Student: The target is a tRNA-binding domain-containing protein from Debaryomycetaceae: MLRTFTRGVKTYAPSYLKLQVGQIQLCKRHDDSDKLYVSQVEIGNDTTIQVCSGLVPYIPIDQMQNRKVVVVTNMRTRKLRGEKSMGMILAAEKEMNEQLNVEPVIPPTTSIIGERLHFGIADNFEPPKLKDKVWEYIQPRLKTTADKKVVFVDEEDNELVLRGSDSSDAAHVQSLDGAKIL

The starting binder is a nanobody: EVQLVESGGGLVQPGGSLRLSCAASGFIISLYGMSWVRQAPGKGLEWIGRIINDGSTDYNPSLESLVTISRDNSKNTLYLQMNSLRAEDTATYYCARSFIFGFGLFGDDPDYWGQGTTVTVSS

Computed backbone of the complex, before any changes:
Amino acid sequence: MLRTFTRGVKTYAPSYLKLQVGQIQLCKRHDDSDKLYVSQVEIGNDTTIQVCSGLVPYIPIDQMQNRKVVVVTNMRTRKLRGEKSMGMILAAEKEMNEQLNVEPVIPPTTSIIGERLHFGIADNFEPPKLKDKVWEYIQPRLKTTADKKVVFVDEEDNELVLRGSDSSDAAHVQSLDGAKIL
Amino acid sequence: EVQLVESGGGLVQPGGSLRLSCAASGFIISLYGMSWVRQAPGKGLEWIGRIINDGSTDYNPSLESLVTISRDNSKNTLYLQMNSLRAEDTATYYCARSFIFGFGLFGDDPDYWGQGTTVTVSS
Repeated sequence: MLRTFTRGVKTYAPSYLKLQVGQIQLCKRHDDSDKLYVSQVEIGNDTTIQVCSGLVPYIPIDQMQNRKVVVVTNMRTRKLRGEKSMGMILAAEKEMNEQLNVEPVIPPTTSIIGERLHFGIADNFEPPKLKDKVWEYIQPRLKTTADKKVVFVDEEDNELVLRGSDSSDAAHVQSLDGAKIL
Repeated sequence: EVQLVESGGGLVQPGGSLRLSCAASGFIISLYGMSWVRQAPGKGLEWIGRIINDGSTDYNPSLESLVTISRDNSKNTLYLQMNSLRAEDTATYYCARSFIFGFGLFGDDPDYWGQGTTVTVSS
């Protein structure tokens, strides 16, 4: 009799993380924090959400305005230093030369504002509000590759690339390969 | 079910030291922001400090020289080391959890609290 050890850890498809292309319409520094931007982000269908992001130390404000970003849009609304945040801008982070380096993920060049992005093969799944356990599973499996693409690493160690409708184009980062995604 | 259980409180003499523990279950401690907060008798809540997913810490400036927050991820446990205790440090001490937005940011309001452990500083 062959005894197999089944891991008891629940797994989740990466499509439980709802990722949309957004464009920052207005970005300003938070009044009460030296690390926070407060951004009004268009996510399609004439919908704009407020997103707080800890990018002040890493990205000058003039590079935030009108920037295309990848936004997690199925997050619970939370307050950061008194400002509501209705989503999260995905960014890569990597320590280099004893400094933390951070850059936002760049959506696929051909993508349009509001477009849903998918790891691997697209599906029509509309996920519920992101539960803590789902984020705990997905987040550690997000990274950038040596060729600077954003991937989810599944249970079989396959790297599922983040793409929109055009399979020849991928979400990526400018420089931070081998980085964590948050 | 998320649970936070504080322990290690008790009676301590002025000038003494004490280490409090917060055992966490139902979640992975290193994926969240973890905070210590205290409440002296008849007073409001006072934030002590926090530790975030990358291990960095942030403290109430008035307490920074007296406290150290640490964690042991293999035991899923948060710690508060307190030194040079005075009668004014008499309080109930709580640990709390906050969602991490990345890059050292977390929500203003903790989403889970422990029931607290009481520290009494008295000769």

How does it sit on the target?

Tutor: None of these binders has been made or assayed, so structures and outcomes alike are predictions. Numbering runs sequentially along each chain, without an antibody scheme.

CDR3 supplies most of the interface. Its Phe99, Phe101, Phe103 and Leu105 cover a largely hydrophobic target surface that includes Met75, Leu80, Val102 and Trp135, while its Asp108 pairs backbone to backbone with target Lys79. Binder Arg97 forms a salt bridge with Asp132 on a target helix, and CDR1's Leu31 and Tyr32 rest against that helix at Glu136. This design is our first template.

Student: What happens with Phe27Tyr and Arg97Lys?

Tutor: Predicted binding is weaker. In the template, Phe27 only grazes target Glu136, while Arg97 pairs with target Asp132. Lysine keeps the charge but may lack the necessary reach or geometry. The variant has no reliable pose, however, and either edit could be responsible.

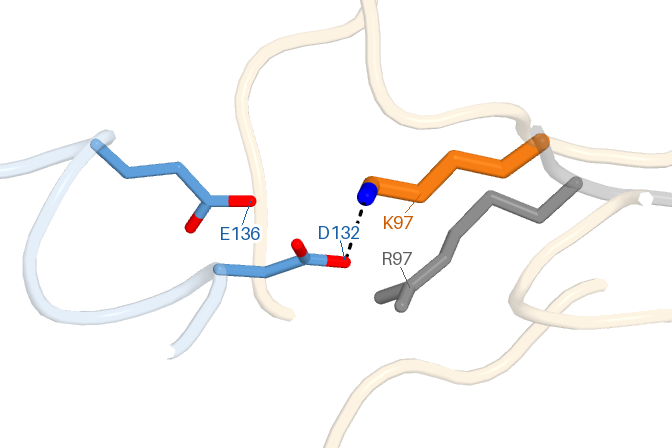
Arg97Lys near target Asp132 and Glu136, with the old side chain gray, the new one orange and target residues blue. The close-ups each come from a single predicted structure, whose polar contacts are dashed; some don't hold up in repeat predictions, and the text doesn't count them.

Student: And Arg97Asn with Phe99Met?

Tutor: They are expected to reduce affinity greatly, and no dependable pose emerges. Asparagine has no charge to offer target Asp132, and methionine lacks the ring that Phe99 sets against target Met75, Arg78 and Trp135. Both losses may matter.

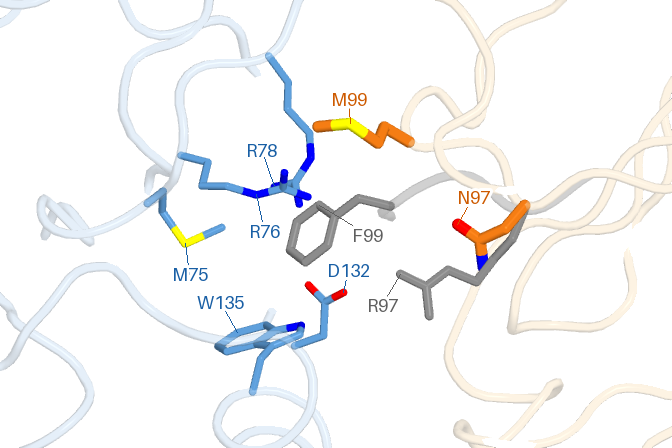
Arg97Asn and Phe99Met laid onto the template's pose, with target Met75, Arg78, Asp132 and Trp135.

Student: What about Phe106Val alone?

Tutor: It outperforms the template in silico by a wide margin and replaces it. Phe106 only brushes target Lys79 and Leu80, and valine just skims Leu80. The gains appear elsewhere: binder Phe101 now meets target Met88, and binder Asp111 forms a salt bridge with target Arg78. Shedding a bulky, little-used ring may let the loop settle better.

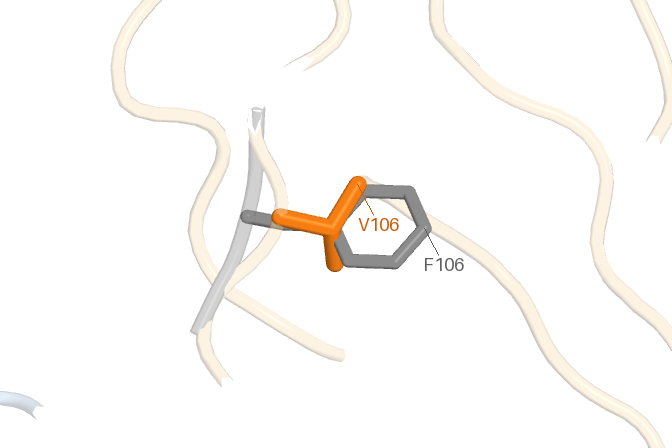
Phe106Val, with no target residue close enough to be drawn.

Student: How do Phe99Asp and Phe103Ile fare?

Tutor: They are predicted to destabilize the complex severely. The template's Phe99 lies among target Met75, Arg78, Met88 and Trp135, and its Phe103 against target Ala91, Glu93, Val102 and Leu182. Burying a carboxylate at 99 is probably costly, but the variant cannot be placed with confidence, and isoleucine's share is unknown.

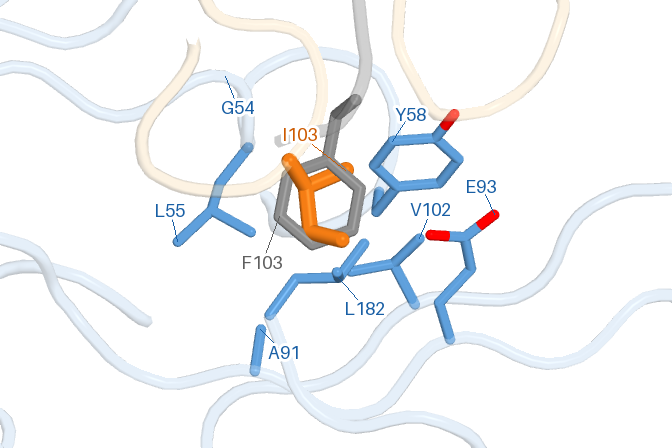
Phe103Ile with target Ala91, Glu93, Val102 and Leu182.

Student: And Phe99Tyr with Phe103Tyr?

Tutor: Predicted binding is far weaker, again without a trustworthy pose. Both rings remain, but each gains a hydroxyl that needs room and a hydrogen-bond partner. At least one of these mostly nonpolar sites may be unable to provide them.

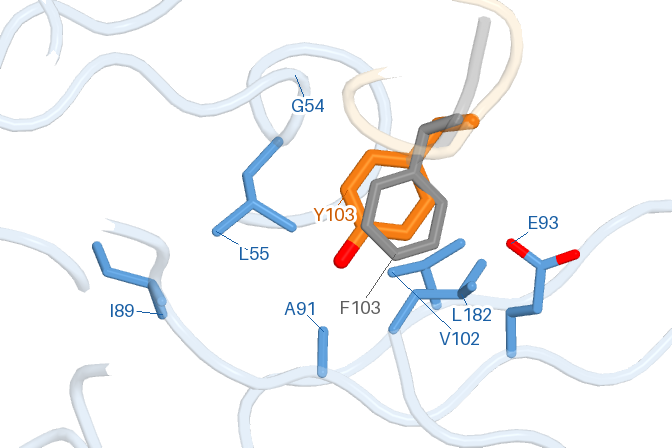
Phe103Tyr with target Ala91, Glu93, Val102 and Leu182.

Student: What does Phe101Leu do?

Tutor: It is expected to reduce affinity sharply. Phe101 lies against target Arg78, Leu80 and Met88. Leucine keeps Leu80 and Met88 and reaches Cys52, but loses Arg78. Since this edit stands alone, it suggests that hydrophobicity is not enough here, perhaps because a flat ring fits better along the arginine.

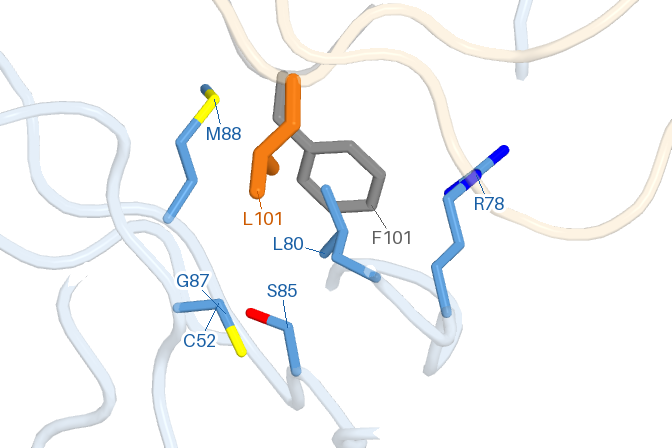
Phe101Leu among target Cys52, Arg78, Leu80 and Met88.

Student: How does the round with Gly26Tyr and Gly107Ala go?

Tutor: Predicted binding is stronger, and both edits enter the template. Gly26's backbone hydrogen bond to target Lys133 disappears, and tyrosine finds no lasting contact. Gly107 hardly meets target Lys79, whereas alanine rests against target Arg78. The added methyl is a plausible source of the gain, and it may also stiffen the loop, but neither edit is tried alone.

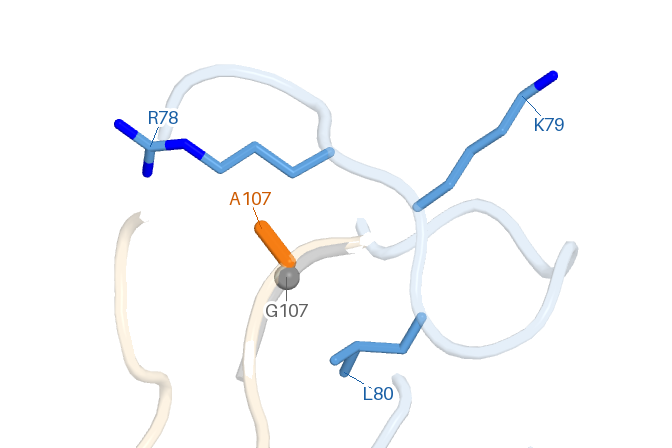
Gly107Ala beside target Arg78, Lys79 and Leu80.

Student: What about Phe27Arg and Ala107Glu?

Tutor: That pair underperforms badly in silico. Arg27 gives up phenylalanine's faint touch on target Glu136. Glu107 forms salt bridges with target Arg76 and Arg78, but binder Asp111 loses its own to Arg78. The acids may compete, or removing Phe27 may unsettle CDR1.

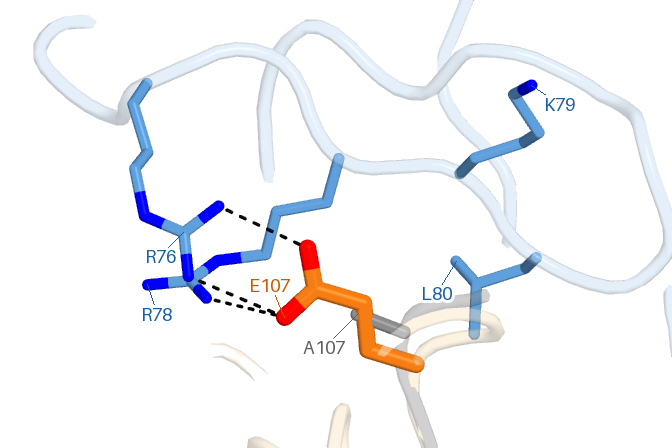
Ala107Glu with target Arg76, Arg78, Lys79 and Leu80.

Student: And Phe99Arg with Asp111Pro?

Tutor: They are predicted to destabilize the complex greatly, leaving no credible pose. Arginine would bring positive charge into Phe99's hydrophobic site, beside target Arg78. Proline cannot make Asp111's salt bridges with target Arg76 and Arg78, and it constrains the backbone. Either could be enough.

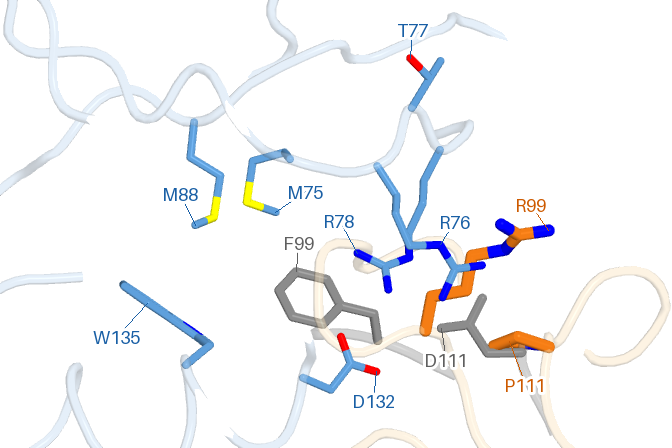
Phe99Arg and Asp111Pro laid onto the template's pose, with target Met75, Arg76, Arg78 and Trp135.

Student: What comes of Tyr32Lys and Asp108Gln?

Tutor: Predicted binding is much weaker. Tyr32 lies against target Asp132 and Glu136 and hydrogen-bonds to the latter; lysine trades this for salt bridges with both. Gln108 preserves aspartate's hydrogen bonds to the target backbone at Lys79, Arg81 and Gly82, but loses its packing against Leu80 and Arg81. Close fit may count for more than the added charge pairing.

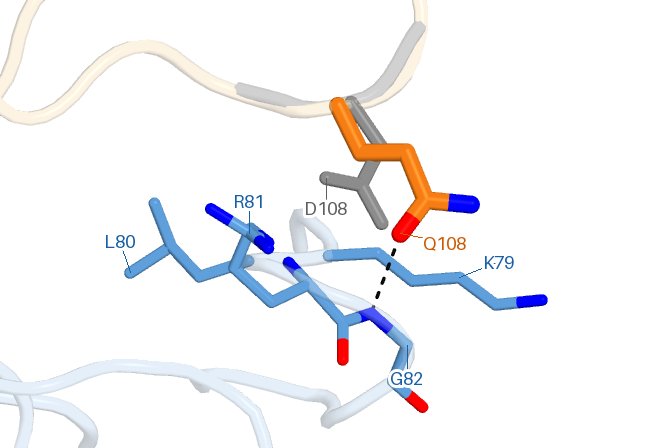
Asp108Gln along target Lys79, Leu80, Arg81 and Gly82.

Student: And Tyr32Arg by itself?

Tutor: It is expected to reduce affinity substantially. Arginine forms salt bridges with target Asp132 and Glu136, but loses tyrosine's packing against Glu136, and binder Asp111 parts from target Arg78. Although this patch of helix is acidic, it seems to prefer tyrosine's ring and hydroxyl to a flexible cation.

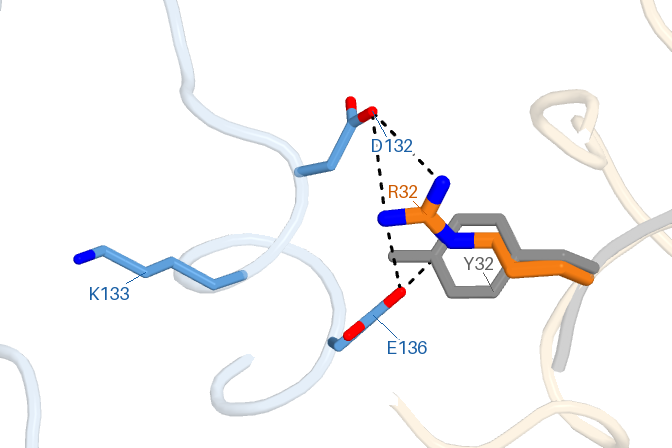
Tyr32Arg facing target Asp132, Lys133 and Glu136.

Student: What do Ile28Thr and Gly33Ala do?

Tutor: Predicted binding is essentially unchanged, so the template stays. Isoleucine and threonine alike only graze target Glu136, and neither residue at 33 holds a steady contact. Binder Phe103 picks up target Gly54, without evident benefit.

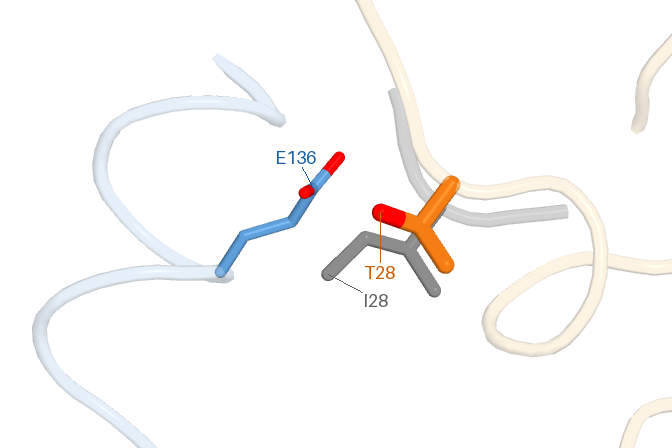
Ile28Thr near target Glu136.

Student: How about Val106Tyr with Tyr112His?

Tutor: This variant underperforms in silico. Tyr106, like valine, scarcely reaches the target, and His112 loses a marginal contact with target Asp132. Binder Leu105 gains target Leu80, but Asp111 loses its salt bridges with target Arg76 and Arg78. That fits the idea that a large ring at 106 disturbs the loop, though His112 may contribute.

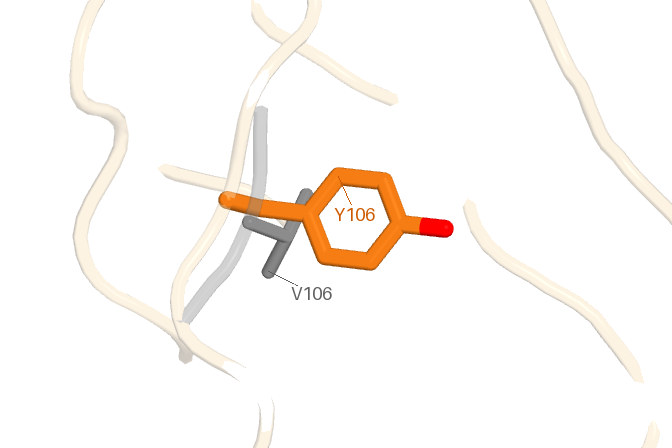
Val106Tyr, with no target residue near enough to be shown.

Student: What is the effect of Asp111Lys?

Tutor: It is predicted to destabilize the complex severely. Asp111 sits near the like-charged target Asp132, but it also pairs with target Arg76 and Arg78, which lysine would repel. No reliable pose is available, but the arginines appear to be the neighbors that matter more.

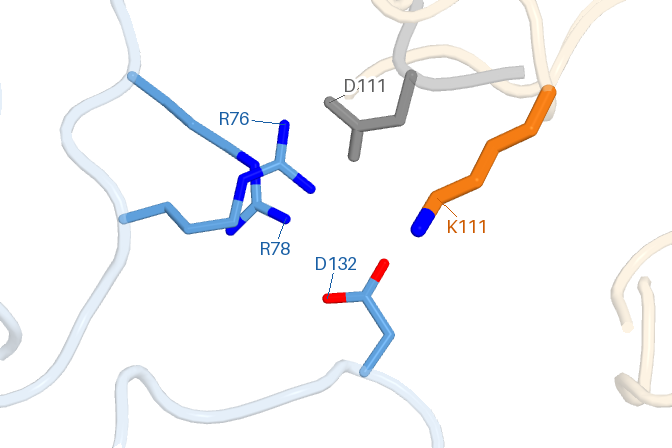
Asp111Lys laid onto the template's pose, with target Arg76, Arg78 and Asp132.

Student: And Arg97Ser with Phe101Met?

Tutor: They are expected to reduce affinity. Serine loses the salt bridge with target Asp132. Met101 keeps target Leu80 and adds Met75, but gives up Arg78, Ser85 and Met88, and binder Phe99 loses Met88 too. This agrees with earlier rounds at both positions without separating their effects.

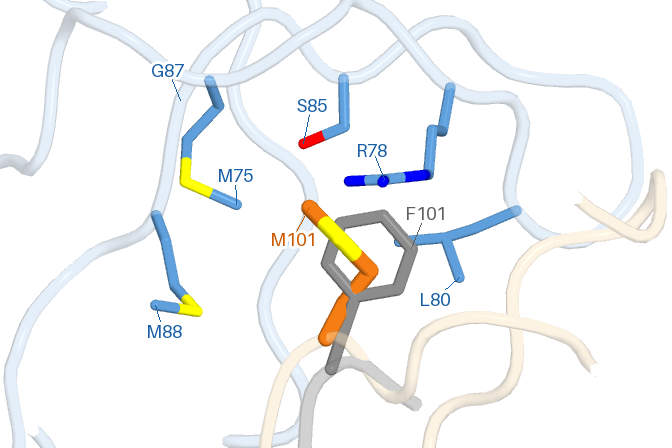
Phe101Met among target Met75, Arg78, Leu80, Ser85 and Met88.

Student: What about Leu31Phe and Phe103Leu?

Tutor: They are expected to enhance affinity, and both join the template. Leu31 rests only on target Glu136, whereas phenylalanine also covers Trp135 and Pro140. Leu103 retains target Val102 and Leu182 and exchanges Glu93 for Gly54. Broader coverage of the helix may drive the gain, or leucine may fit its site better; the credit belongs to the pair.

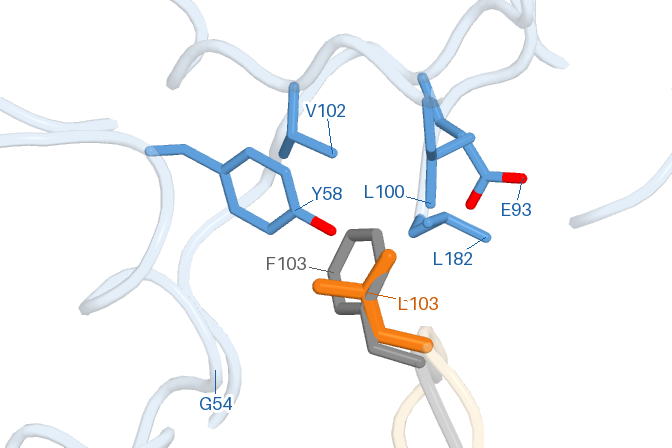
Phe103Leu with target Gly54, Glu93, Val102 and Leu182.

Student: And Ile28His?

Tutor: It performs about the same in silico and is not kept. In this template, Ile28 lies against target Glu136 and hydrogen-bonds to it through the backbone. Histidine does both as well, which suggests that the side chain's identity matters little here.

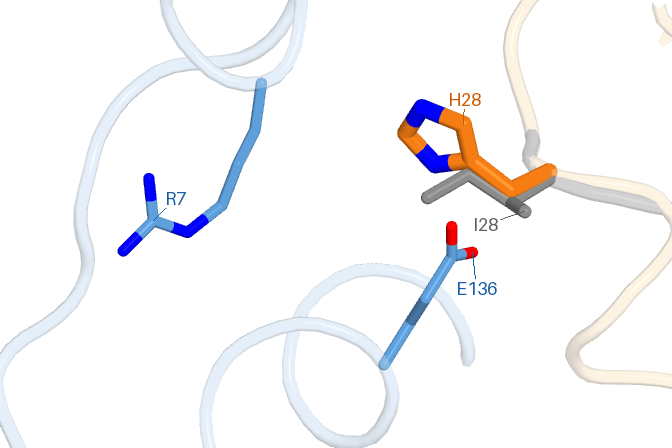
Ile28His near target Arg7 and Glu136.

Student: Which design ranks highest overall?

Tutor: The one carrying Gly26Tyr, Leu31Phe, Phe103Leu, Phe106Val and Gly107Ala, which has a confidently modelled interface and far stronger predicted binding than the start: EVQLVESGGGLVQPGGSLRLSCAASYFIISFYGMSWVRQAPGKGLEWIGRIINDGSTDYNPSLESLVTISRDNSKNTLYLQMNSLRAEDTATYYCARSFIFGLGLVADDPDYWGQGTTVTVSS

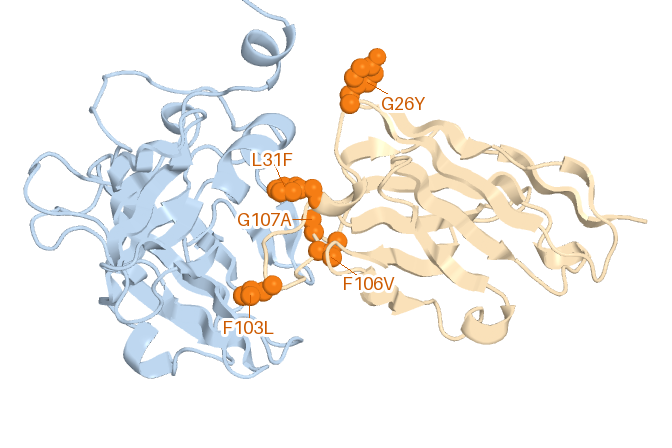
The whole final complex, with the target pale blue, the binder pale orange and side chains that differ from the start as orange spheres.

Student: So what does this target want from a binder?

Tutor: The predictions favor a hydrophobic CDR3 core, with phenylalanines at 99 and 101 around target Arg78 and Met88, Leu103 against target Val102 and Leu182, and Leu105 against target Leu36. Around it, they favor keeping Arg97 for target Asp132, Asp108 for the target backbone from Lys79 to Gly82, and Asp111 for target Arg76 and Arg78. The binder's aromatic Phe31 and Tyr32 suit the target helix, the compact Val106 and Ala107 suit CDR3, and position 28 is tolerant.

They argue against charge or added polarity at 99, losing the ring at 101, a large ring at 106, and positive charge at 32 or 111. The evidence is clearest at 32, 101, 106 and 111, where edits stand alone. New salt bridges are no guarantee of stronger predicted binding when existing packing or charge pairs are lost along the way.